Side-chain changes in a minibinder against an Okeania NUDIX hydrolase

Target, a NUDIX hydrolase from unclassified Okeania (possibly one domain of it): MPGRDYRKSVNDKNNKADFKVGVDNVIFSVDTQQNRLLVLLVMREKEPFINYWSLPGTLVIQGESLEAAAYRILAEKIKVKNLYLEQLYSFGGPERDPRESIYNCRYLSVSYFALVKHQKQQDYIQFYCVI

Starting 71-residue minibinder: MSLYEYFLSRRKNKRIKAEDGEYEVLAAQLIEEDGKQYLQVAAQDKDGNIVLFEFEYDEDKDTLTLVDVER

Backbone model:
Amino acid sequence: MPGRDYRKSVNDKNNKADFKVGVDNVIFSVDTQQNRLLVLLVMREKEPFINYWSLPGTLVIQGESLEAAAYRILAEKIKVKNLYLEQLYSFGGPERDPRESIYNCRYLSVSYFALVKHQKQQDYIQFYCVI
Amino acid sequence: MSLYEYFLSRRKNKRIKAEDGEYEVLAAQLIEEDGKQYLQVAAQDKDGNIVLFEFEYDEDKDTLTLVDVER
């Protein structure tokens, strides 16, 4: 069927949601010298929201487990090895992800976390102070 | 609600008693390294100082042994 937007049709037809599934990593960095708990953010490189700071995340690719996607984020976006990731929570509320109104679909994010000692900042990484 | 606020809203208030006082647990993670299990704990005292405790966990005895503190 030429010209039809499959995503819009599926969402309207059967009253069941189609989710894009992604993973976000919440990396807590502990700064005992300045008494801060920090969270690692990266700058987005793609639309929508290019140049915004966000949690390091990705959509799950075909044939990939959630845990594998979480570790792939470390390799691709943070270039860190030897972090232990633990699944934290699933965020799937409607209208939670601003991309939902742009692409007219639902987003599910499964969060993983790590707790690390704070180290010197790299140029492509920013830390947000939570305490 | 931030992820930090969400993380805290689901916590039980957990404390560590140390010889120098009590600490409130901010975050904790059980990790495995070289076949041993360790519990890392970020905690805060009443004055706002943040400390990183590390315990070795013995799964068979269900015990924690303090092996490092970073102040």

The site is a largely nonpolar stretch of target strands, including Val26, Phe28, Val30, Leu88, Phe91, Phe113 and Leu115, along with the polar Asn35 and charged Lys117. The binder meets it with its first helix and its own sheet, and all changes are to the binder. Every structure and outcome here is a model prediction, not a measurement.

Step 1. The variant with Leu3 to Phe and Phe7 to Ile shows improved predicted binding. On the helix, Phe3 keeps the target's Phe91 and adds Asp24, Leu55, Arg96 and Ser109. Ile7 keeps target Leu88 and adds Val26 and Phe28. Wider nonpolar coverage may explain the gain, and the pair becomes the current lead.

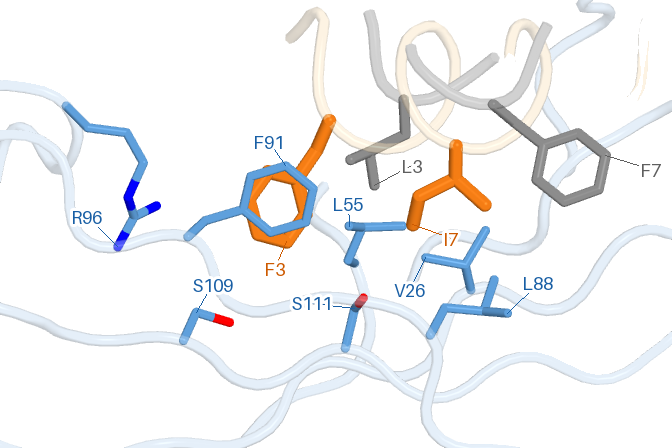
Leu3 to Phe and Phe7 to Ile near target Val26, Leu55, Leu88 and Phe91, with old side chains gray, new ones orange and target residues blue. Here and below, any dashes link polar atoms that lie close in one sampled model; only those that persist from model to model count as bonds in the text.

Step 2. Given Tyr6 to Phe and Arg11 to Gln, computed binding stays about level. Phe6 lies against the target's Tyr89 and Phe91 as tyrosine does, suggesting the hydroxyl is dispensable. Position 11 only grazes the target either way. Neither change is kept.

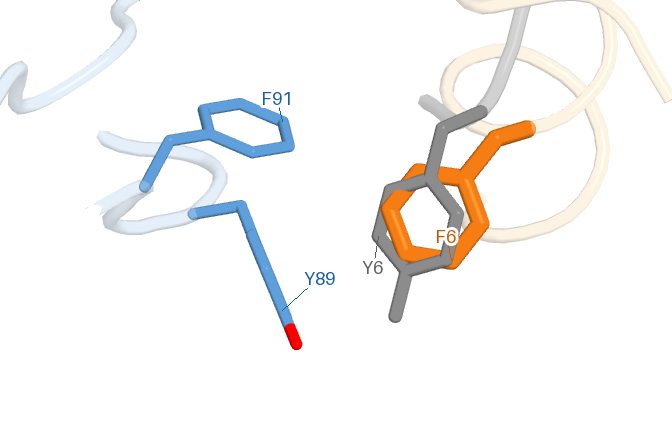
Tyr6 to Phe beside target Tyr89 and Phe91.

Step 3. Checked in silico, Leu8 to Met with Glu70 to Arg looks like a downgrade. Met8 holds the target's Phe28 but loses Leu37 and Val130. On the last strand, Arg70 replaces a salt bridge to target Lys117 with a like charge, a plausible cost. The current lead stands.

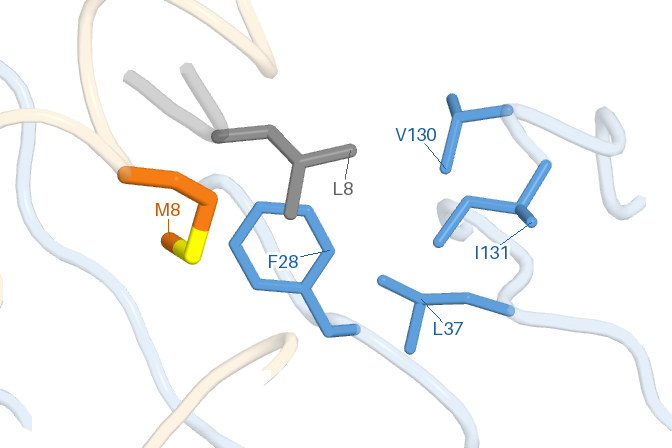
Leu8 to Met near target Phe28, Leu37, Val130 and Ile131.

Step 4. Ala42 to Met with Gln44 to Leu likely makes a far looser binder, and no reliable pose emerges. In the current lead, Ala42 sits on the third strand against the target's Val30 and Leu115, while Gln44 just brushes Ile131. Methionine may not fit where alanine does, though neither change is tested alone. Both are dropped.

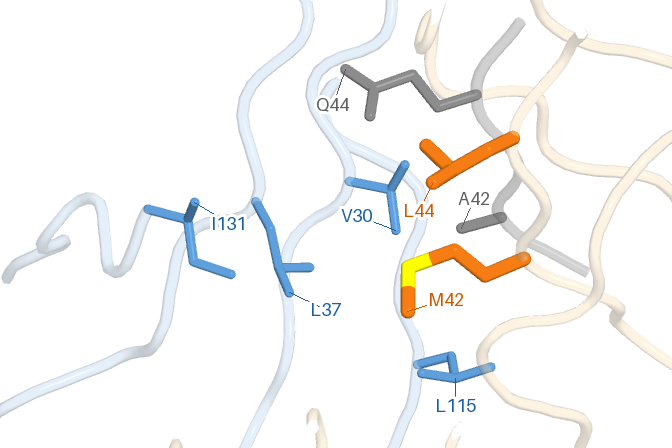
Ala42 to Met and Gln44 to Leu near target Val30, Leu115 and Ile131.

Step 5. The predicted effect of Leu52 to Pro and Glu70 to Asp is negative. Pro52 keeps the target's Val30 and adds Thr32, but proline generally suits a strand poorly. Asp70 retains the negative charge yet loses the bridge to target Lys117, perhaps being too short. The pair is set aside.

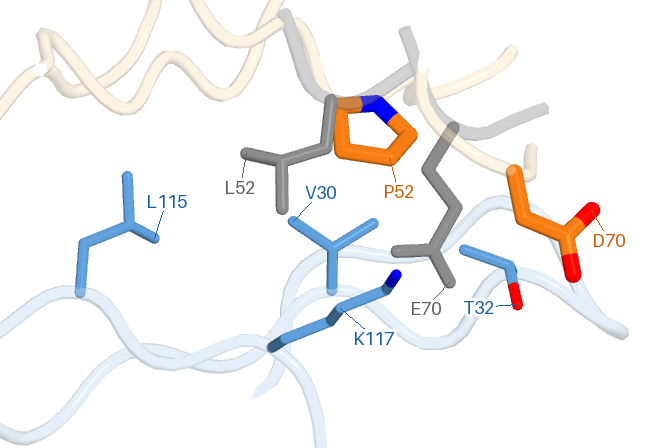
Leu52 to Pro and Glu70 to Asp near target Val30, Thr32 and Lys117.

Step 6. Grafting Ala27 to Val and Leu52 to Phe onto the current lead improves its modelled grip. On the second strand, Val27 extends from the target's Leu115 to Phe28 and Phe113. On the fourth, Phe52 extends from target Val30 to Leu115 and Lys117, which also gains a salt bridge from binder Asp68. The larger side chains seem to fill spare room between the sheets, and both are carried forward.

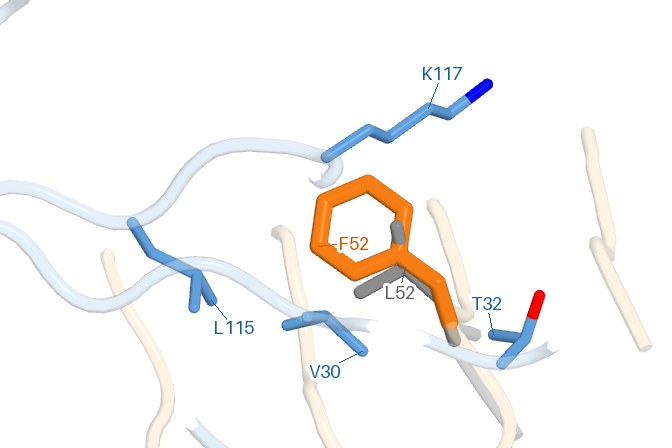
Leu52 to Phe near target Val30, Leu115 and Lys117.

Step 7. The variant with Phe3 to Met and Arg10 to Thr shows essentially unchanged predicted binding. Met3 gives up the target's Leu55 and Phe91, and Thr10 loses a faint touch on Tyr89. The contacts do not explain why this costs so little. The current lead stays.

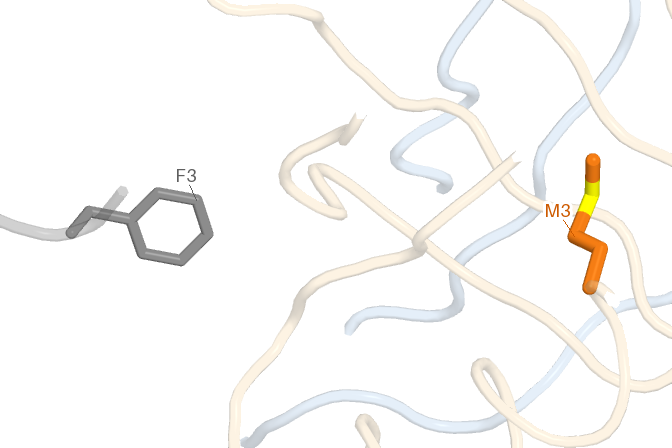
Phe3 to Met, with the old binder laid onto the new pose and no target residue close enough to draw.

Step 8. Given Ile50 to Tyr and Glu70 to Trp, expected binding drops. Tyr50, on the fourth strand, keeps its backbone hydrogen bond to the target's Asn35 and adds Val30 and Leu37. Trp70 rests on target Lys117 but cannot pair with its charge, and the helix loses contact with target Leu88, Phe91 and Val130. These losses may outweigh the added packing, and neither change is kept.

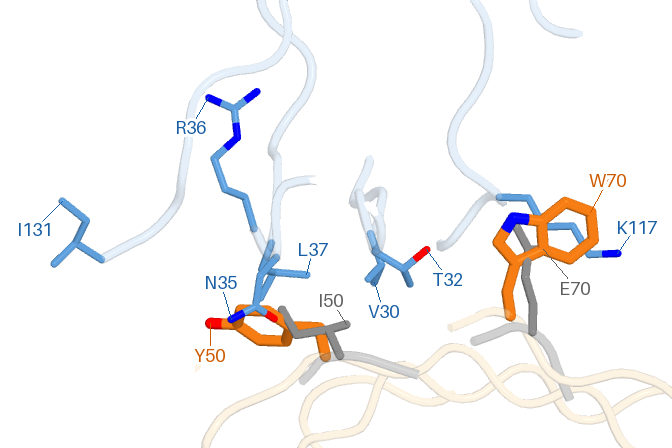
Ile50 to Tyr and Glu70 to Trp near target Asn35, Leu37 and Lys117.

Step 9. Checked in silico, Gly48 to Ala with Phe52 to Ile comes out weaker. Position 48 hardly meets the target's Asn35 in either form. Ile52 touches target Val30 and Thr32 but no longer Leu115 or Lys117, and binder Asp68 loses its salt bridge. The ring's reach appears useful, and the current lead retains it.

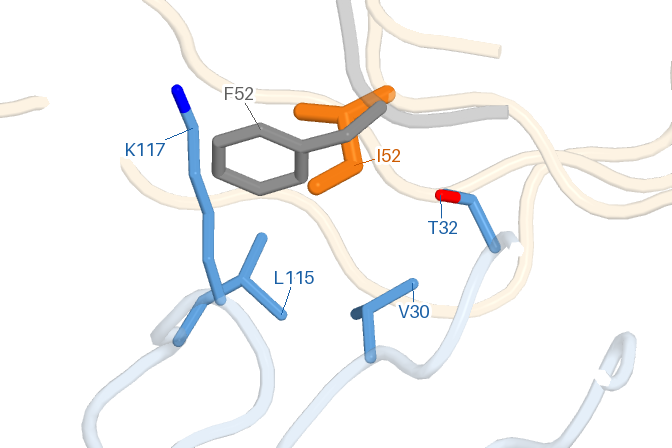
Phe52 to Ile near target Val30, Thr32, Leu115 and Lys117.

Step 10. Tyr4 to Pro with Arg11 to Phe likely makes a tighter binder. Pro4 trades the target's Val130 for Val26, Phe28 and Val39, a nonpolar patch suited to its compact ring, and proline is often tolerated in a helix's first turn. Phe11 loses arginine's contact with target Phe113 and makes no stable one of its own. That points to Pro4 without proving it, and both enter the current lead.

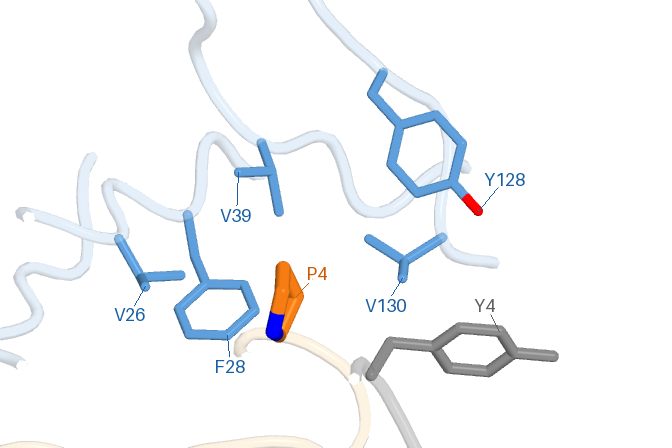
Tyr4 to Pro near target Val26, Phe28, Val39 and Val130.

Step 11. The computed effect of Phe3 to Ile and Gln44 to Arg is positive. Ile3 keeps the target's Leu55 and Phe91 and exchanges the polar Asp24, Arg96 and Ser109 for Val26, possibly a better match for a nonpolar side chain. Arg44, like glutamine, only skims target Ile131. Elsewhere, binder Gly48 gains a backbone hydrogen bond to target Asn35 as binder Asn49 loses its bond there. Both changes are kept.

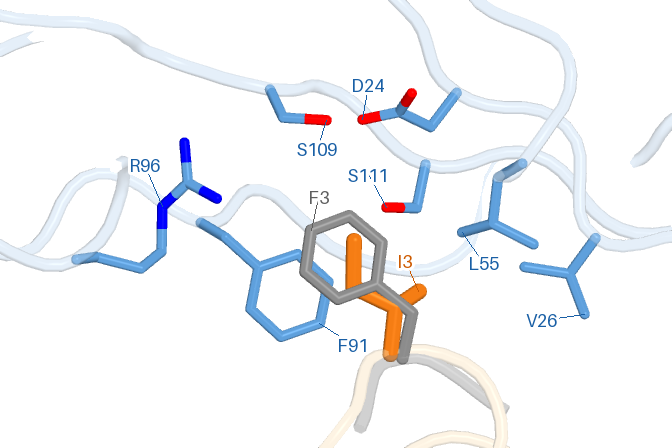
Phe3 to Ile near target Asp24, Val26, Leu55, Phe91 and Arg96.

Step 12. Grafting Val27 to Glu and Ala42 to Gln onto the current lead greatly loosens its predicted grip, leaving no trustworthy pose. The original side chains together cover the target's Phe28, Val30, Phe113 and Leu115. Burying a charge and a larger polar group there is probably costly. The pair is dropped.

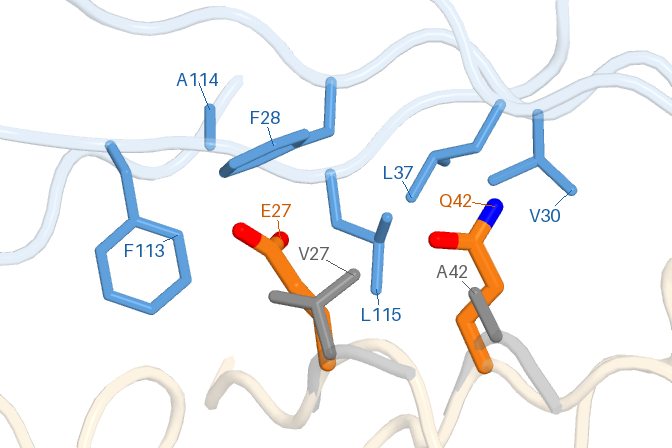
Val27 to Glu and Ala42 to Gln, laid onto the earlier design's pose, near target Phe28, Val30, Phe113 and Leu115.

Step 13. The variant with Ile31 to Tyr and Ile50 to Leu shows about the same modelled binding. Tyr31, on the second strand, leans on the target's Tyr84 as isoleucine does. Leu50 keeps the backbone bond to target Asn35 and adds Val30 and Leu37, but binder Ala42 loses Val30 and binder Leu8 loses Ile131. Packing seems merely redistributed, and the current lead stands.

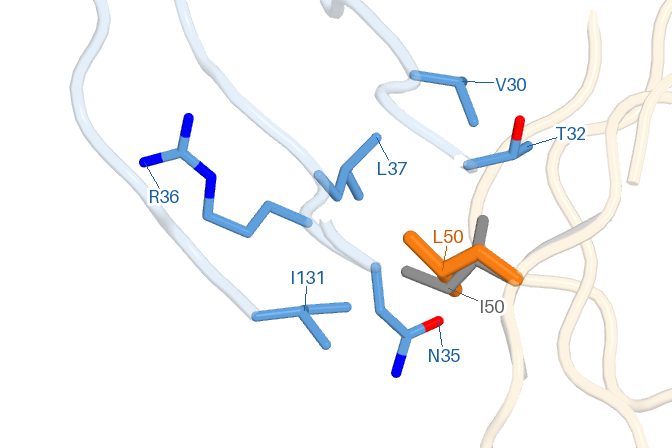
Ile50 to Leu near target Val30, Asn35, Arg36 and Leu37.

Step 14. Given Tyr6 to Arg and Gln40 to Asp, predicted binding holds roughly steady. Arg6 keeps the target's Phe91 but loses Tyr89, which binder Arg10 picks up, perhaps compensating. Position 40, on the third strand, remains at the fringe of target Leu115. Neither change is adopted.

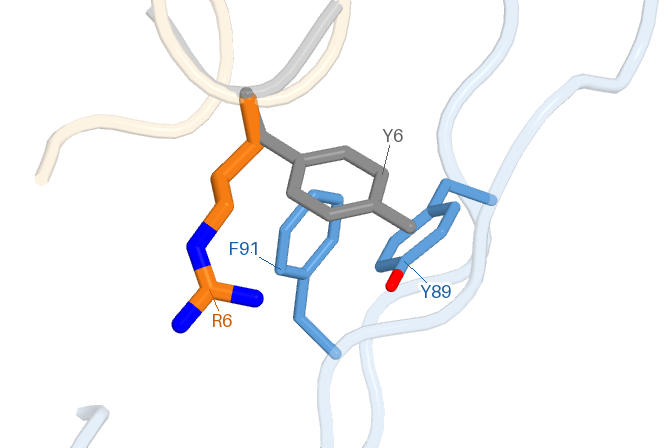
Tyr6 to Arg beside target Tyr89 and Phe91.

Step 15. Checked in silico, Tyr6 to Arg with Leu8 to Met looks like a wash. Arg6 now touches both the target's Tyr89 and Phe91 and hydrogen-bonds to Tyr89. Met8 matches leucine's packing on target Phe28, Leu37, Val130 and Ile131. Its tolerance here hints that Arg70 is the costlier change in step 3, though the backgrounds differ. The current lead stays.

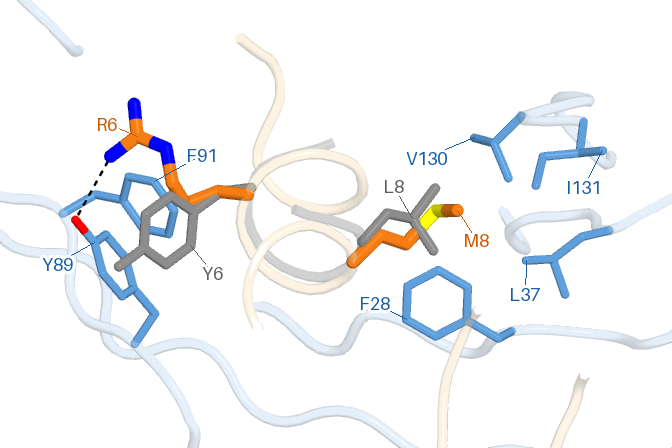
Leu8 to Met and Tyr6 to Arg near target Phe28, Leu37, Tyr89 and Phe91.

Step 16. Pro4 to Ala with Leu8 to Glu likely makes a much looser binder. Ala4 loses the target's Val26, Phe28, Val39 and Leu55, and Glu8 loses Phe28, Leu37, Val130 and Ile131. A new salt bridge from binder Arg10 to target Glu86 does not make up for it. Less bulk and a charge facing nonpolar surface probably unseat the helix, and both changes are discarded.

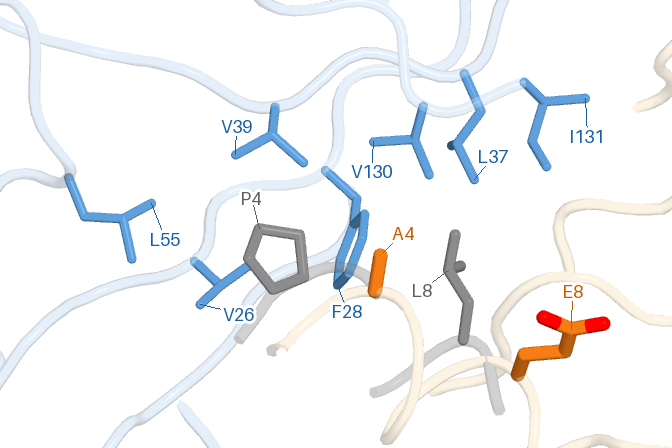
Pro4 to Ala and Leu8 to Glu near target Val26, Phe28, Leu37 and Val130.

The best design is the lead from step 11, carrying Ile3, Pro4, Ile7, Phe11, Val27, Arg44 and Phe52. It is predicted to bind far better than the start, with a confidently modelled interface.

Final sequence: MSIPEYILSRFKNKRIKAEDGEYEVLVAQLIEEDGKQYLQVAARDKDGNIVFFEFEYDEDKDTLTLVDVER

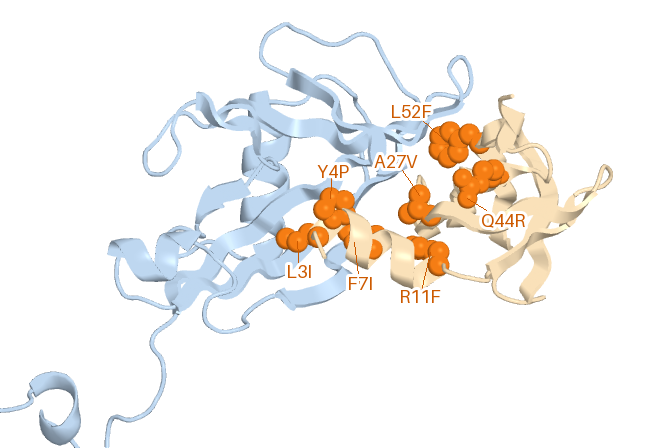
The final complex, target pale blue and binder pale orange, with side chains that differ from the start as orange spheres.

Against this target, the predictions favor closely fitted nonpolar packing, although paired changes leave each residue's share uncertain. On the binder's helix, they favor Ile3, Pro4, Ile7 and leucine or methionine at 8, covering the target's Val26, Phe28 and their neighbors. On the binder's sheet, they favor Val27, a small Ala42 and an aromatic Phe52 around target Leu115.

Polar contacts persist alongside this packing. Binder Gln29 hydrogen-bonds to the target backbone at Tyr84, Phe113 and Leu115, the binder backbone at 48 and 50 bonds to target Asn35, and binder Asp68 and Glu70 pair with target Lys117. Binder positions 6, 10, 31 and 40 appear tolerant.

The predictions argue against a negative charge at binder position 8 or 27, added bulk at 42, and shrinking 4 or 52. They also argue for keeping Glu70, since every variant replacing it loses its salt bridge and is predicted to bind less well.